The target was a Streptomyces protein of the nitroreductase/quinone reductase family, possibly a single domain of it. The site lay mainly along a set of strands, with helical and loop residues alongside, and mixed hydrophobic patches with arginines.

Target sequence: MLLTYTGRKSGRRITIPVGYFDWEPGTVLASTFAHSTWIPNLRTGPTGRLRIRGRDYEAVPTVIEDHTAITELLGVFADRKSPREAKMVGLPGDRKPTPEELHEAGAPRRFVLFQLQT

Starting 73-residue minibinder: MEDFYDVNPEFEDEDSAEAFLRELSRAYEKSRGKGRSISREDVLSLLKKYAILDDDEIKDYADQFMEYFAKLN

The predicted pose of the binder on its target:
């Protein structure tokens, strides 16, 4: 998908390509690394614009960076998503991950839950 | 090519980003069809054409893309 936000330093509109997963109805889950430079821009603005499969949405971000919340999120992710999708976030694809594996896969990552506005 | 992007270069708008991704995917698939990896020079040229980055940032993102493509092969 494409994410468009206002840069906190420049004040200009910036568009980036971001990996995402369909999540709950009306939401998408974006995954990135903890050192990603774009996450701080979402904390200071109320909304971003997403382009998903050729359609544009205003979206409200919730940054998920608490390690306990990420571990719990990955537990839910492993239950809902395919083996291929689990491997994309560093989880085993062919069995239920252990609590330690969930924590280890989550350590280098951050997540942003986007609520799409119709 | 996978839909999951861990490399996030910056663009002025959605149209520029889409054009970059389309041309990058085309170049990747063309090279793969010949049993080769996409060249760093091709990635650099596409970043220079579309991205809103300085020269040092373009070089850094090109290296990140080359690392990403190496994992796909």
């Amino acid at each position: 998908m494409l994410l468009t936000y206002t840069g906190r330093k420049s004040g200009r509109r910036i568009t980036i390509p971001v990996g995402y997963f369909d999540w709950e109805p009306g939401t998408v889950l974006a995954s990135t690394f903890a050192h990603s430079t774009w996450i701080p821009n979402l904390r200071t603005g109320p909304t971003g614009r997403l382009r998903i499969r050729g359609r544009d949405y205003e979206a409200v971000p919730t940054v998920i960076e608490d390690h306990t919340a990420i571990t719990e999120l990955l537990g839910v992710f492993a239950d809902r998503k395919s083996p291929r999708e689990a491997k994309m976030v560093g989880l085993p694809g062919d069995r239920k991950p252990t609590p330690e594996e969930l924590h280890e896969a989550g350590a280098p990552r951050r997540f942003v839950l986007f609520q799409l506005q119709t | 090519m996978e839909d999951f992007y861990d490399v996030n270069p910056e663009f002025e708008d959605e149209d520029s980003a889409e054009a970059f991704l389309r041309e990058l995917s085309r170049a990747y698939e063309k090279s793969r069809g010949k049993g080769r990896s996409i060249s760093r020079e091709d990635v650099l040229s596409l970043l220079k054409k579309y991205a809103i980055l300085d020269d040092d940032e373009i070089k850094d993102y090109a290296d990140q893309f080359m690392e990403y493509f190496a994992k796909l092969n």

All structures and outcomes here were computed, with designs judged on their predicted interfaces and nothing measured. Every mutation was made in the binder, which at first met the target through its N-terminal loop and first helix.

The first mutant combined Glu2 to Asp, Phe4 to Leu, Asn8 to Glu and Glu14 to Val. Glu2 and Phe4 had only grazed the target's Met88 and Gly19, respectively. Asn8 had packed against target Ile16 and Trp38 and hydrogen-bonded to Trp38 and the Pro17 backbone, while Glu14 had engaged target Leu2, Thr4 and Arg51.

The mutant ranked better and became the running best. Glu8 hydrogen-bonded to target Thr32 and Trp38, Leu4 lay against target Pro17 and paired backbones with Gly19, and Val14 rested on target Arg51. Asp2 made no lasting contact. A carboxylate suits hydroxyl and indole donors, so Glu8 may have helped, though the four mutations could not be separated.

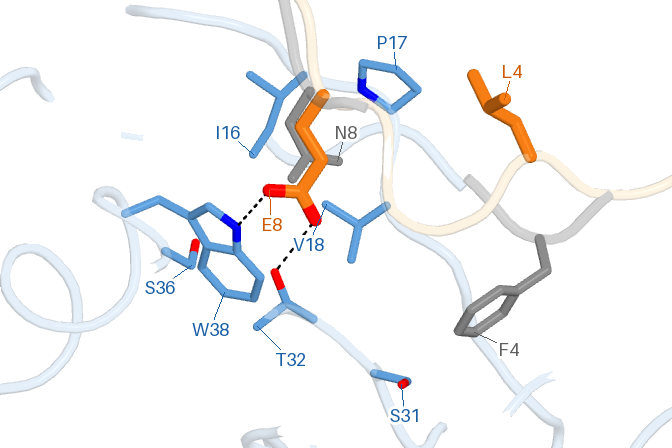
Asn8 to Glu and Phe4 to Leu near target Pro17, Thr32 and Trp38, with old side chains gray, new ones orange and target residues blue. In every panel, a dashed line is a polar contact in that particular model; the description keeps to bonds found in a majority of the models.

Glu18 to Leu replaced a first-helix residue that packed on target Leu2 and formed a salt bridge with Arg51. It scored below the running best. Leucine kept the Leu2 contact but could not pair with the arginine, suggesting that the negative charge mattered. The binder's Leu4 and Tyr5 also lost their backbone-directed hydrogen bonds.

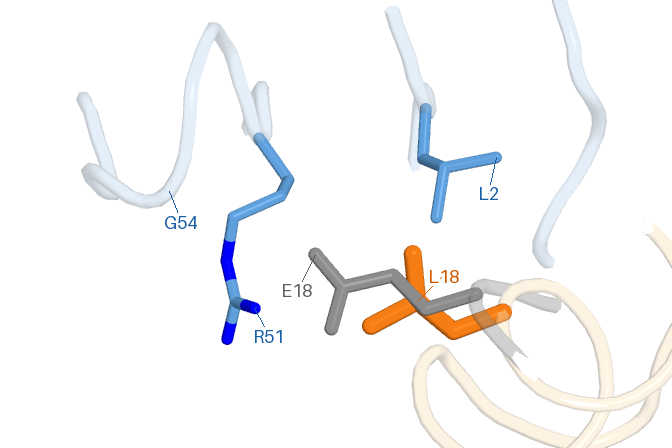
Glu18 to Leu beside target Leu2 and Arg51.

Asp6 to Tyr was tried with Phe11 to Leu. Asp6 had touched target Phe33 and formed a salt bridge with Arg109; Phe11 had covered target Thr15 and Pro17, its backbone bonded to that of Thr15. The pair was predicted to be deleterious. Tyr6 retained only the Phe33 contact, and Leu11 only the backbone bond. The smaller leucine probably covered the strand less well, although the lost salt bridge or the binder's Leu4 slipping off its contacts could also have contributed.

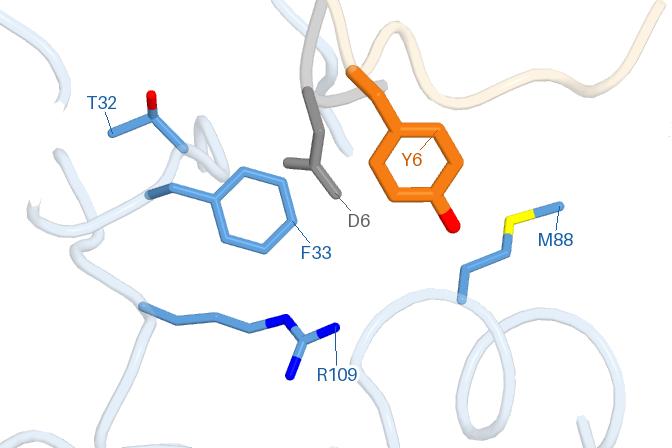
Asp6 to Tyr among target Phe33, Met88 and Arg109.

Next came Asp3 to Ser and Glu8 to Leu. Asp3 had no stable partner, whereas Glu8 hydrogen-bonded to target Thr32 and Trp38. This mutant ranked far worse, and the complex could not be modelled with confidence. A leucine side chain cannot accept hydrogen bonds, which made position 8 the likelier cause.

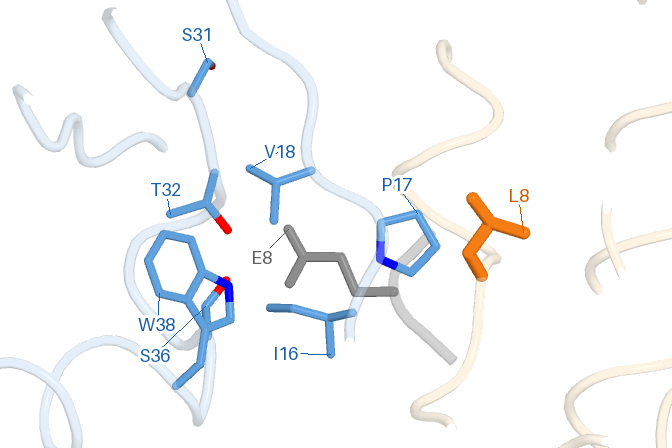
Glu8 to Leu near target Thr32, Ser36 and Trp38.

Asp3 to Gln, Asp6 to Gly and Glu18 to Asp together altered the unengaged position 3 and the residues paired with target Arg109 and Arg51. The combination scored above the running best and replaced it. Gln3 settled against target Gly19, Tyr20 and Met88 and hydrogen-bonded to the Tyr20 backbone. Asp18 preserved the Arg51 salt bridge, while Gly6 only brushed target Phe33.

Elsewhere, the binder's Asp2 reached target Arg84, and its Tyr5 traded a bond to the target's Tyr20 backbone for one to Ser31. Leu4 lost its backbone pairing. The new contacts at position 3 plausibly helped, and the Asp6 salt bridge appeared dispensable in this setting.

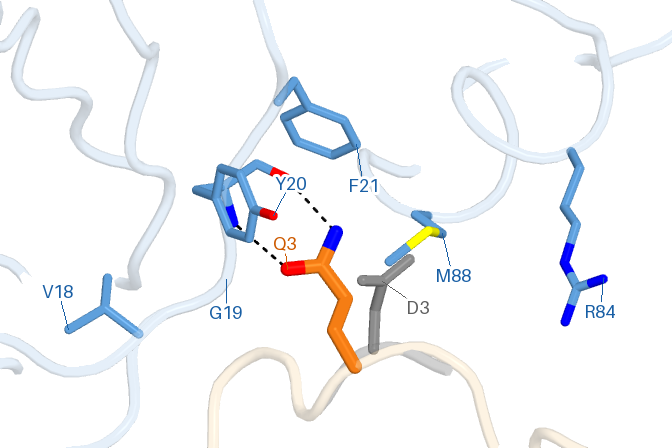
Asp3 to Gln beside target Gly19, Tyr20 and Met88.

Another mutant carried Tyr5 to His, Glu8 to Ile and Asp13 to Tyr. Tyr5 had packed among target Ser31, Phe33 and Met88, with hydrogen bonds to Ser31 and Arg109. Glu8 had bonded to target Thr32, Ser36 and Trp38, and Asp13 had skimmed target Thr15. The result fell far below the running best, with no reliable binding arrangement predicted. Disturbing two well-connected residues at once was probably too costly.

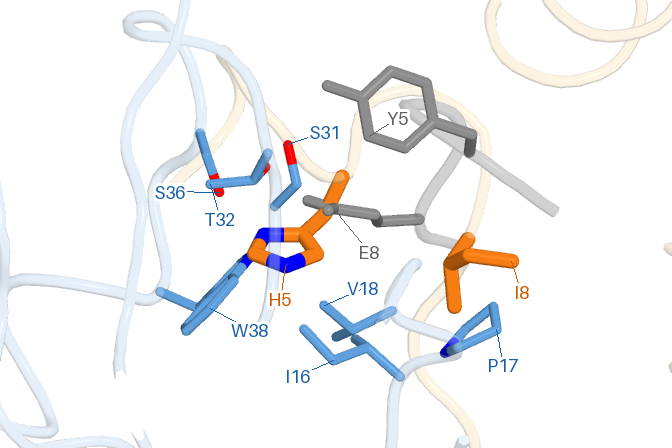
Tyr5 to His and Glu8 to Ile, overlaid on the earlier design's pose near target Ser31, Thr32 and Trp38.

Gln3 to His, Tyr5 to Ser and Gly6 to Trp changed the loop segment facing target Tyr20, Ser31, Phe33 and Met88, where Gln3 and Tyr5 made most of the contacts. The mutant ranked worse. His3 kept the bond to the target's Tyr20 backbone and Trp6 packed on target Phe33, but Ser5 made only glancing contacts. Bulk at position 6 apparently did not compensate for removing the tyrosine ring and its long-reaching hydroxyl.

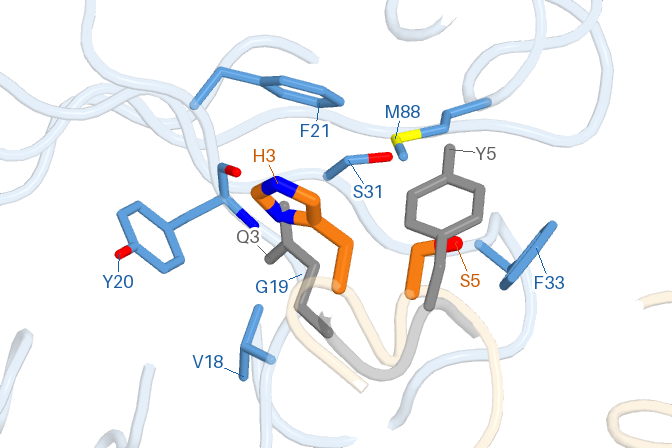
Tyr5 to Ser and Gln3 to His near target Tyr20, Ser31, Phe33 and Met88.

Ala27 to Val involved a first-helix residue with no persistent target contact. It was predicted to be beneficial and was carried forward. Val27 did not engage the target either, so the contacts offered no explanation.

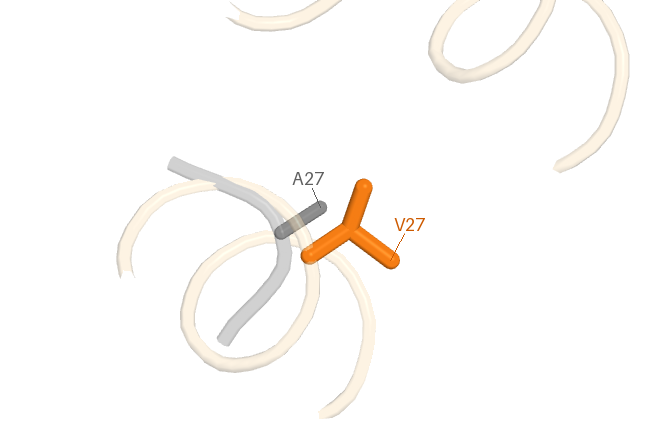
Ala27 to Val, with no target residue close enough to draw.

Glu8 to Arg, made alone, replaced the residue bonded to target Thr32 and Trp38. It scored far below the running best and yielded no trustworthy pose. This mutant isolated position 8: a long, positive hydrogen-bond donor seemed unable to stand in for an acceptor facing the target's donors.

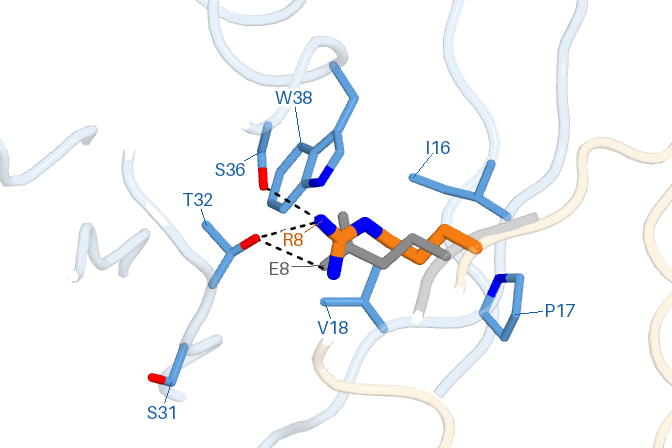
Glu8 to Arg near target Thr32, Ser36 and Trp38.

Asp2 to Ala changed the residue that formed a salt bridge with target Arg84. The mutation was predicted to be neutral and was not kept. Ala2 had no steady partner, so this ion pair at the end of the chain probably contributed little.

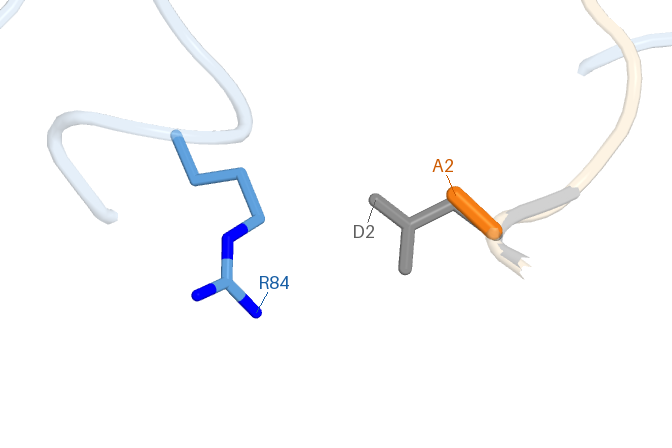
Asp2 to Ala beside target Arg84.

Glu8 to Asp, Pro9 to Leu and Asp13 to Glu followed. Glu8 had bonded to target Thr32 and Trp38, Pro9 had rested on target Pro17, and Asp13 had lightly touched target Thr15. The mutant ranked far worse, and its placement on the target was uncertain. A shorter acid and the loss of proline's rigidity could each have unsettled the loop.

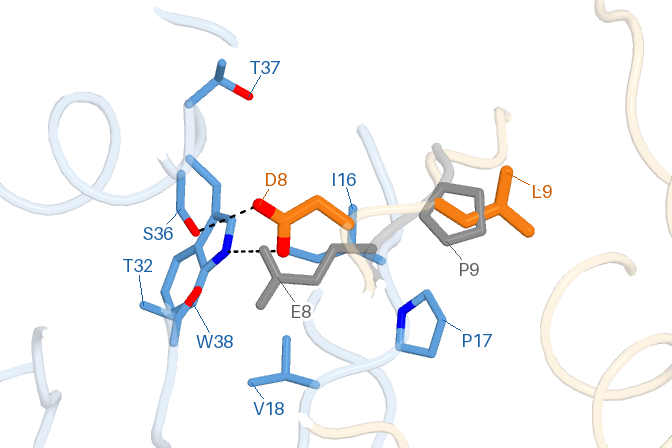
Glu8 to Asp and Pro9 to Leu near target Pro17, Thr32 and Trp38.

Glu8 to Asp was then paired with Asp13 to Asn, changing the same partner of target Thr32 and Trp38 and the same marginal neighbor of Thr15. The pair scored far below the running best. Asp8 touched target Ile16 and still bonded to Trp38, but no longer to Thr32; Asn13 remained marginal. Charge alone therefore seemed insufficient at position 8, where glutamate's extra methylene probably supplied the necessary reach.

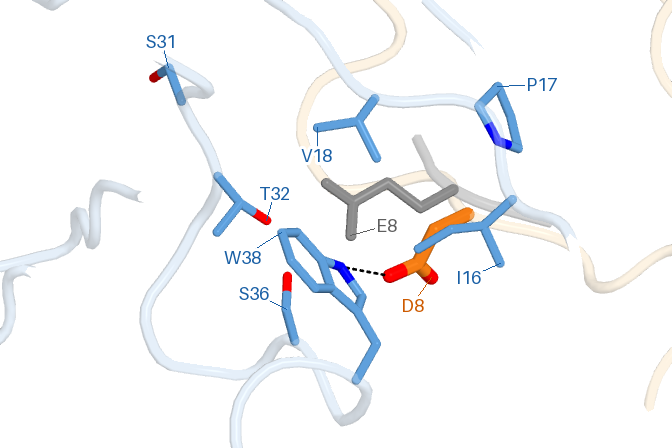
Glu8 to Asp among target Ile16, Thr32 and Trp38.

Gln3 to Asn came with Ile52 to Asp. Gln3 had contacted target Gly19, Tyr20 and Met88, while Ile52, in a later loop, had barely reached target Arg12. This mutant ranked better and became the running best. Asp52 formed a salt bridge with Arg12, and Asn3 retained the Tyr20 backbone bond and the packing on Tyr20 and Met88. The binder's Leu4 regained its backbone pairing with target Gly19, although Asp2 let go of target Arg84. The added salt bridge, a closer fit of the loop, or both may have been responsible.

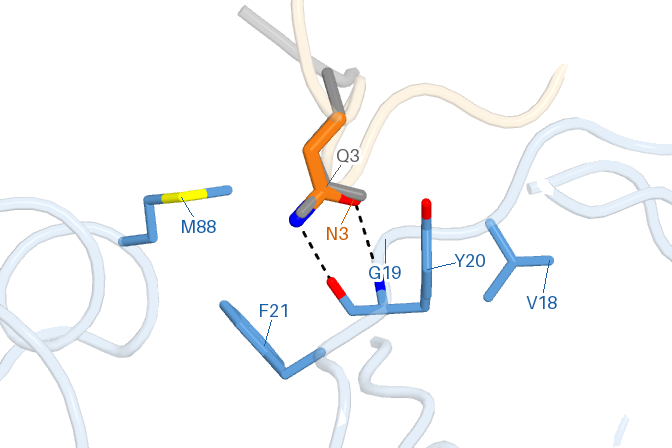
Gln3 to Asn beside target Gly19, Tyr20 and Met88.

Asn3 to Leu, Tyr5 to Leu, Gly6 to Tyr and Phe11 to Tyr were tested together. Asn3 had bonded to the target's Tyr20 backbone, and Tyr5 to target Ser31 and Arg109 while packing on Phe33, Met88 and Val89. Gly6 had grazed target Phe33, and Phe11 had covered target Thr15 and Pro17.

The set was predicted to be strongly deleterious. Tyr6 took over the Ser31 and Arg109 bonds, Leu5 packed on target Gly19, Phe21 and Met88, and Tyr11 behaved like phenylalanine. Leu3, however, lost steady contact, and the binder's Leu4 came off target Pro17 and Gly19. Moving the tyrosine along by one residue may have pulled the preceding segment off the strand.

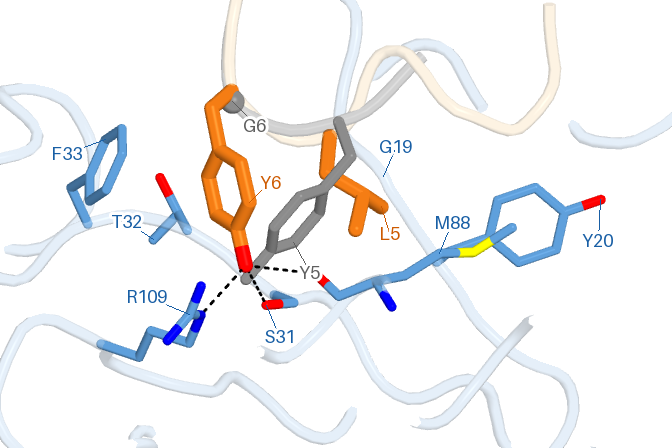
Tyr5 to Leu and Gly6 to Tyr among target Ser31, Phe33, Met88 and Arg109.

Leu4 to Ile, Glu12 to Ala and Asp18 to Glu made up another mutant. Leu4 had contacted target Pro17 and Gly19, Glu12 had brushed target Arg12 and Arg13, and Asp18 had engaged target Leu2 and Arg51. It ranked about level with the running best and was set aside. Ile4 lost the Pro17 packing but kept the backbone bond, Ala12 stayed peripheral, and Glu18 kept the salt bridge. Those conserved polar links may explain the tolerance.

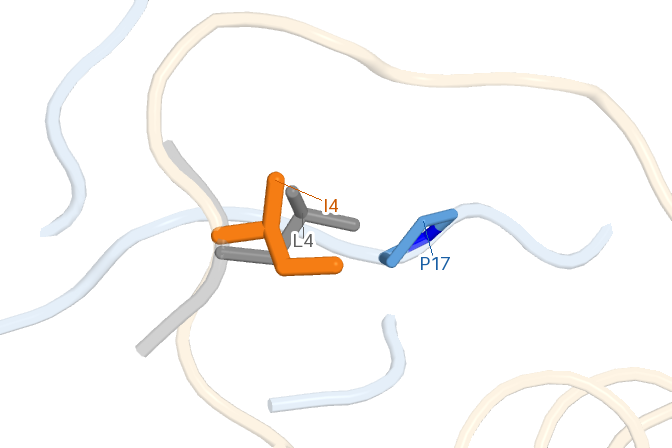
Leu4 to Ile beside target Pro17.

Glu8 to Lys was combined with Glu10 to Gln and Asp13 to Asn. Glu8 had bonded to target Thr32, Ser36 and Trp38, Glu10 had lain across target Ile14 and Ile16, and Asp13 had skimmed target Thr15. The mutant scored far below the running best. Lys8 lay against target Ile16 and Val18 with none of glutamate's hydrogen bonds, Gln10 kept only Ile14, and Asn13 remained marginal. As with arginine, losing the acceptor at position 8 was the likely cause.

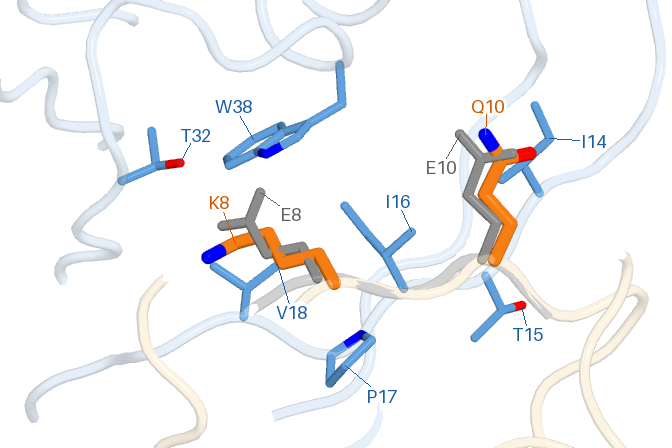
Glu8 to Lys and Glu10 to Gln near target Ile14, Ile16, Val18 and Trp38.

Leu4 to Thr, Pro9 to Phe and Glu10 to Arg altered two residues packed on target Pro17 and one packed on target Ile14 and Ile16. The mutant ranked far worse, with no dependable model of the complex. Losing the proline may have loosened the loop, and arginine may have been unwelcome on an arginine-rich surface, but neither effect was isolated.

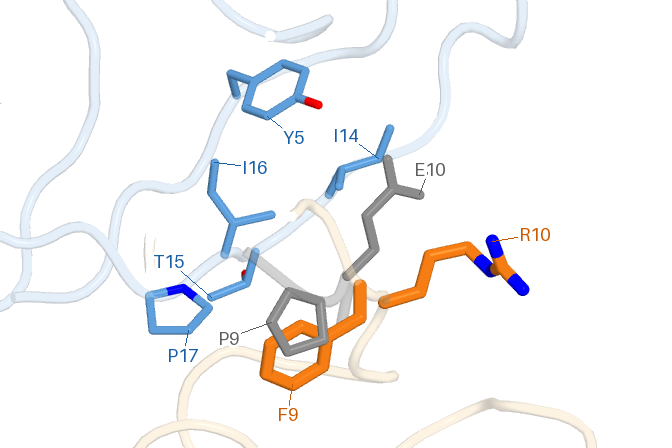
Glu10 to Arg and Pro9 to Phe near target Ile14, Ile16 and Pro17.

The overall best design was the mutant that introduced Asn3 and Asp52, and it also carried Asp2, Leu4, Gly6, Glu8, Val14, Asp18 and Val27 from earlier steps. It ranked far better than the start, and its interface was predicted with confidence.

Final sequence: MDNLYGVEPEFEDVDSADAFLRELSRVYEKSRGKGRSISREDVLSLLKKYADLDDDEIKDYADQFMEYFAKLN

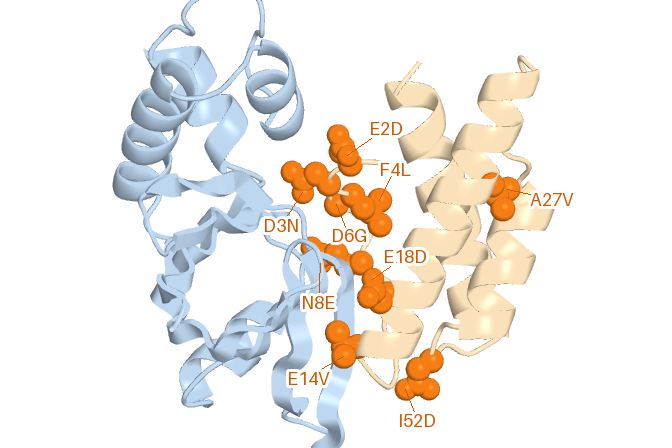
The final complex, with the target pale blue, the binder pale orange and side chains that differ from the start shown as orange spheres.

The predictions favored a binder whose N-terminal loop followed the target's strand from Ile14 to Tyr20. The clearest preference was for glutamate at binder position 8, accepting hydrogen bonds from target Thr32, Ser36 and Trp38; every mutant with a shorter, hydrophobic or positive replacement ranked far worse. Also favored, though only tested in combinations, were a polar residue at 3 for the target's Tyr20 backbone, leucine or isoleucine at 4, and tyrosine at 5 against target Ser31, Phe33, Met88 and Arg109. Pro9, Glu10 and an aromatic ring at 11 covered the target's Ile14 to Pro17 stretch.

Beyond that loop, the models favored Val14, Ala17 and Leu21 around target Leu2, acids at 15 and 18 for target Arg51, and an acid at 52 for target Arg12. The salt bridge from position 2 appeared optional. The changes to avoid were replacing Glu8 and removing the charge at 18 and, less certainly, replacing Tyr5 or Pro9 or putting a bulky aromatic at 6.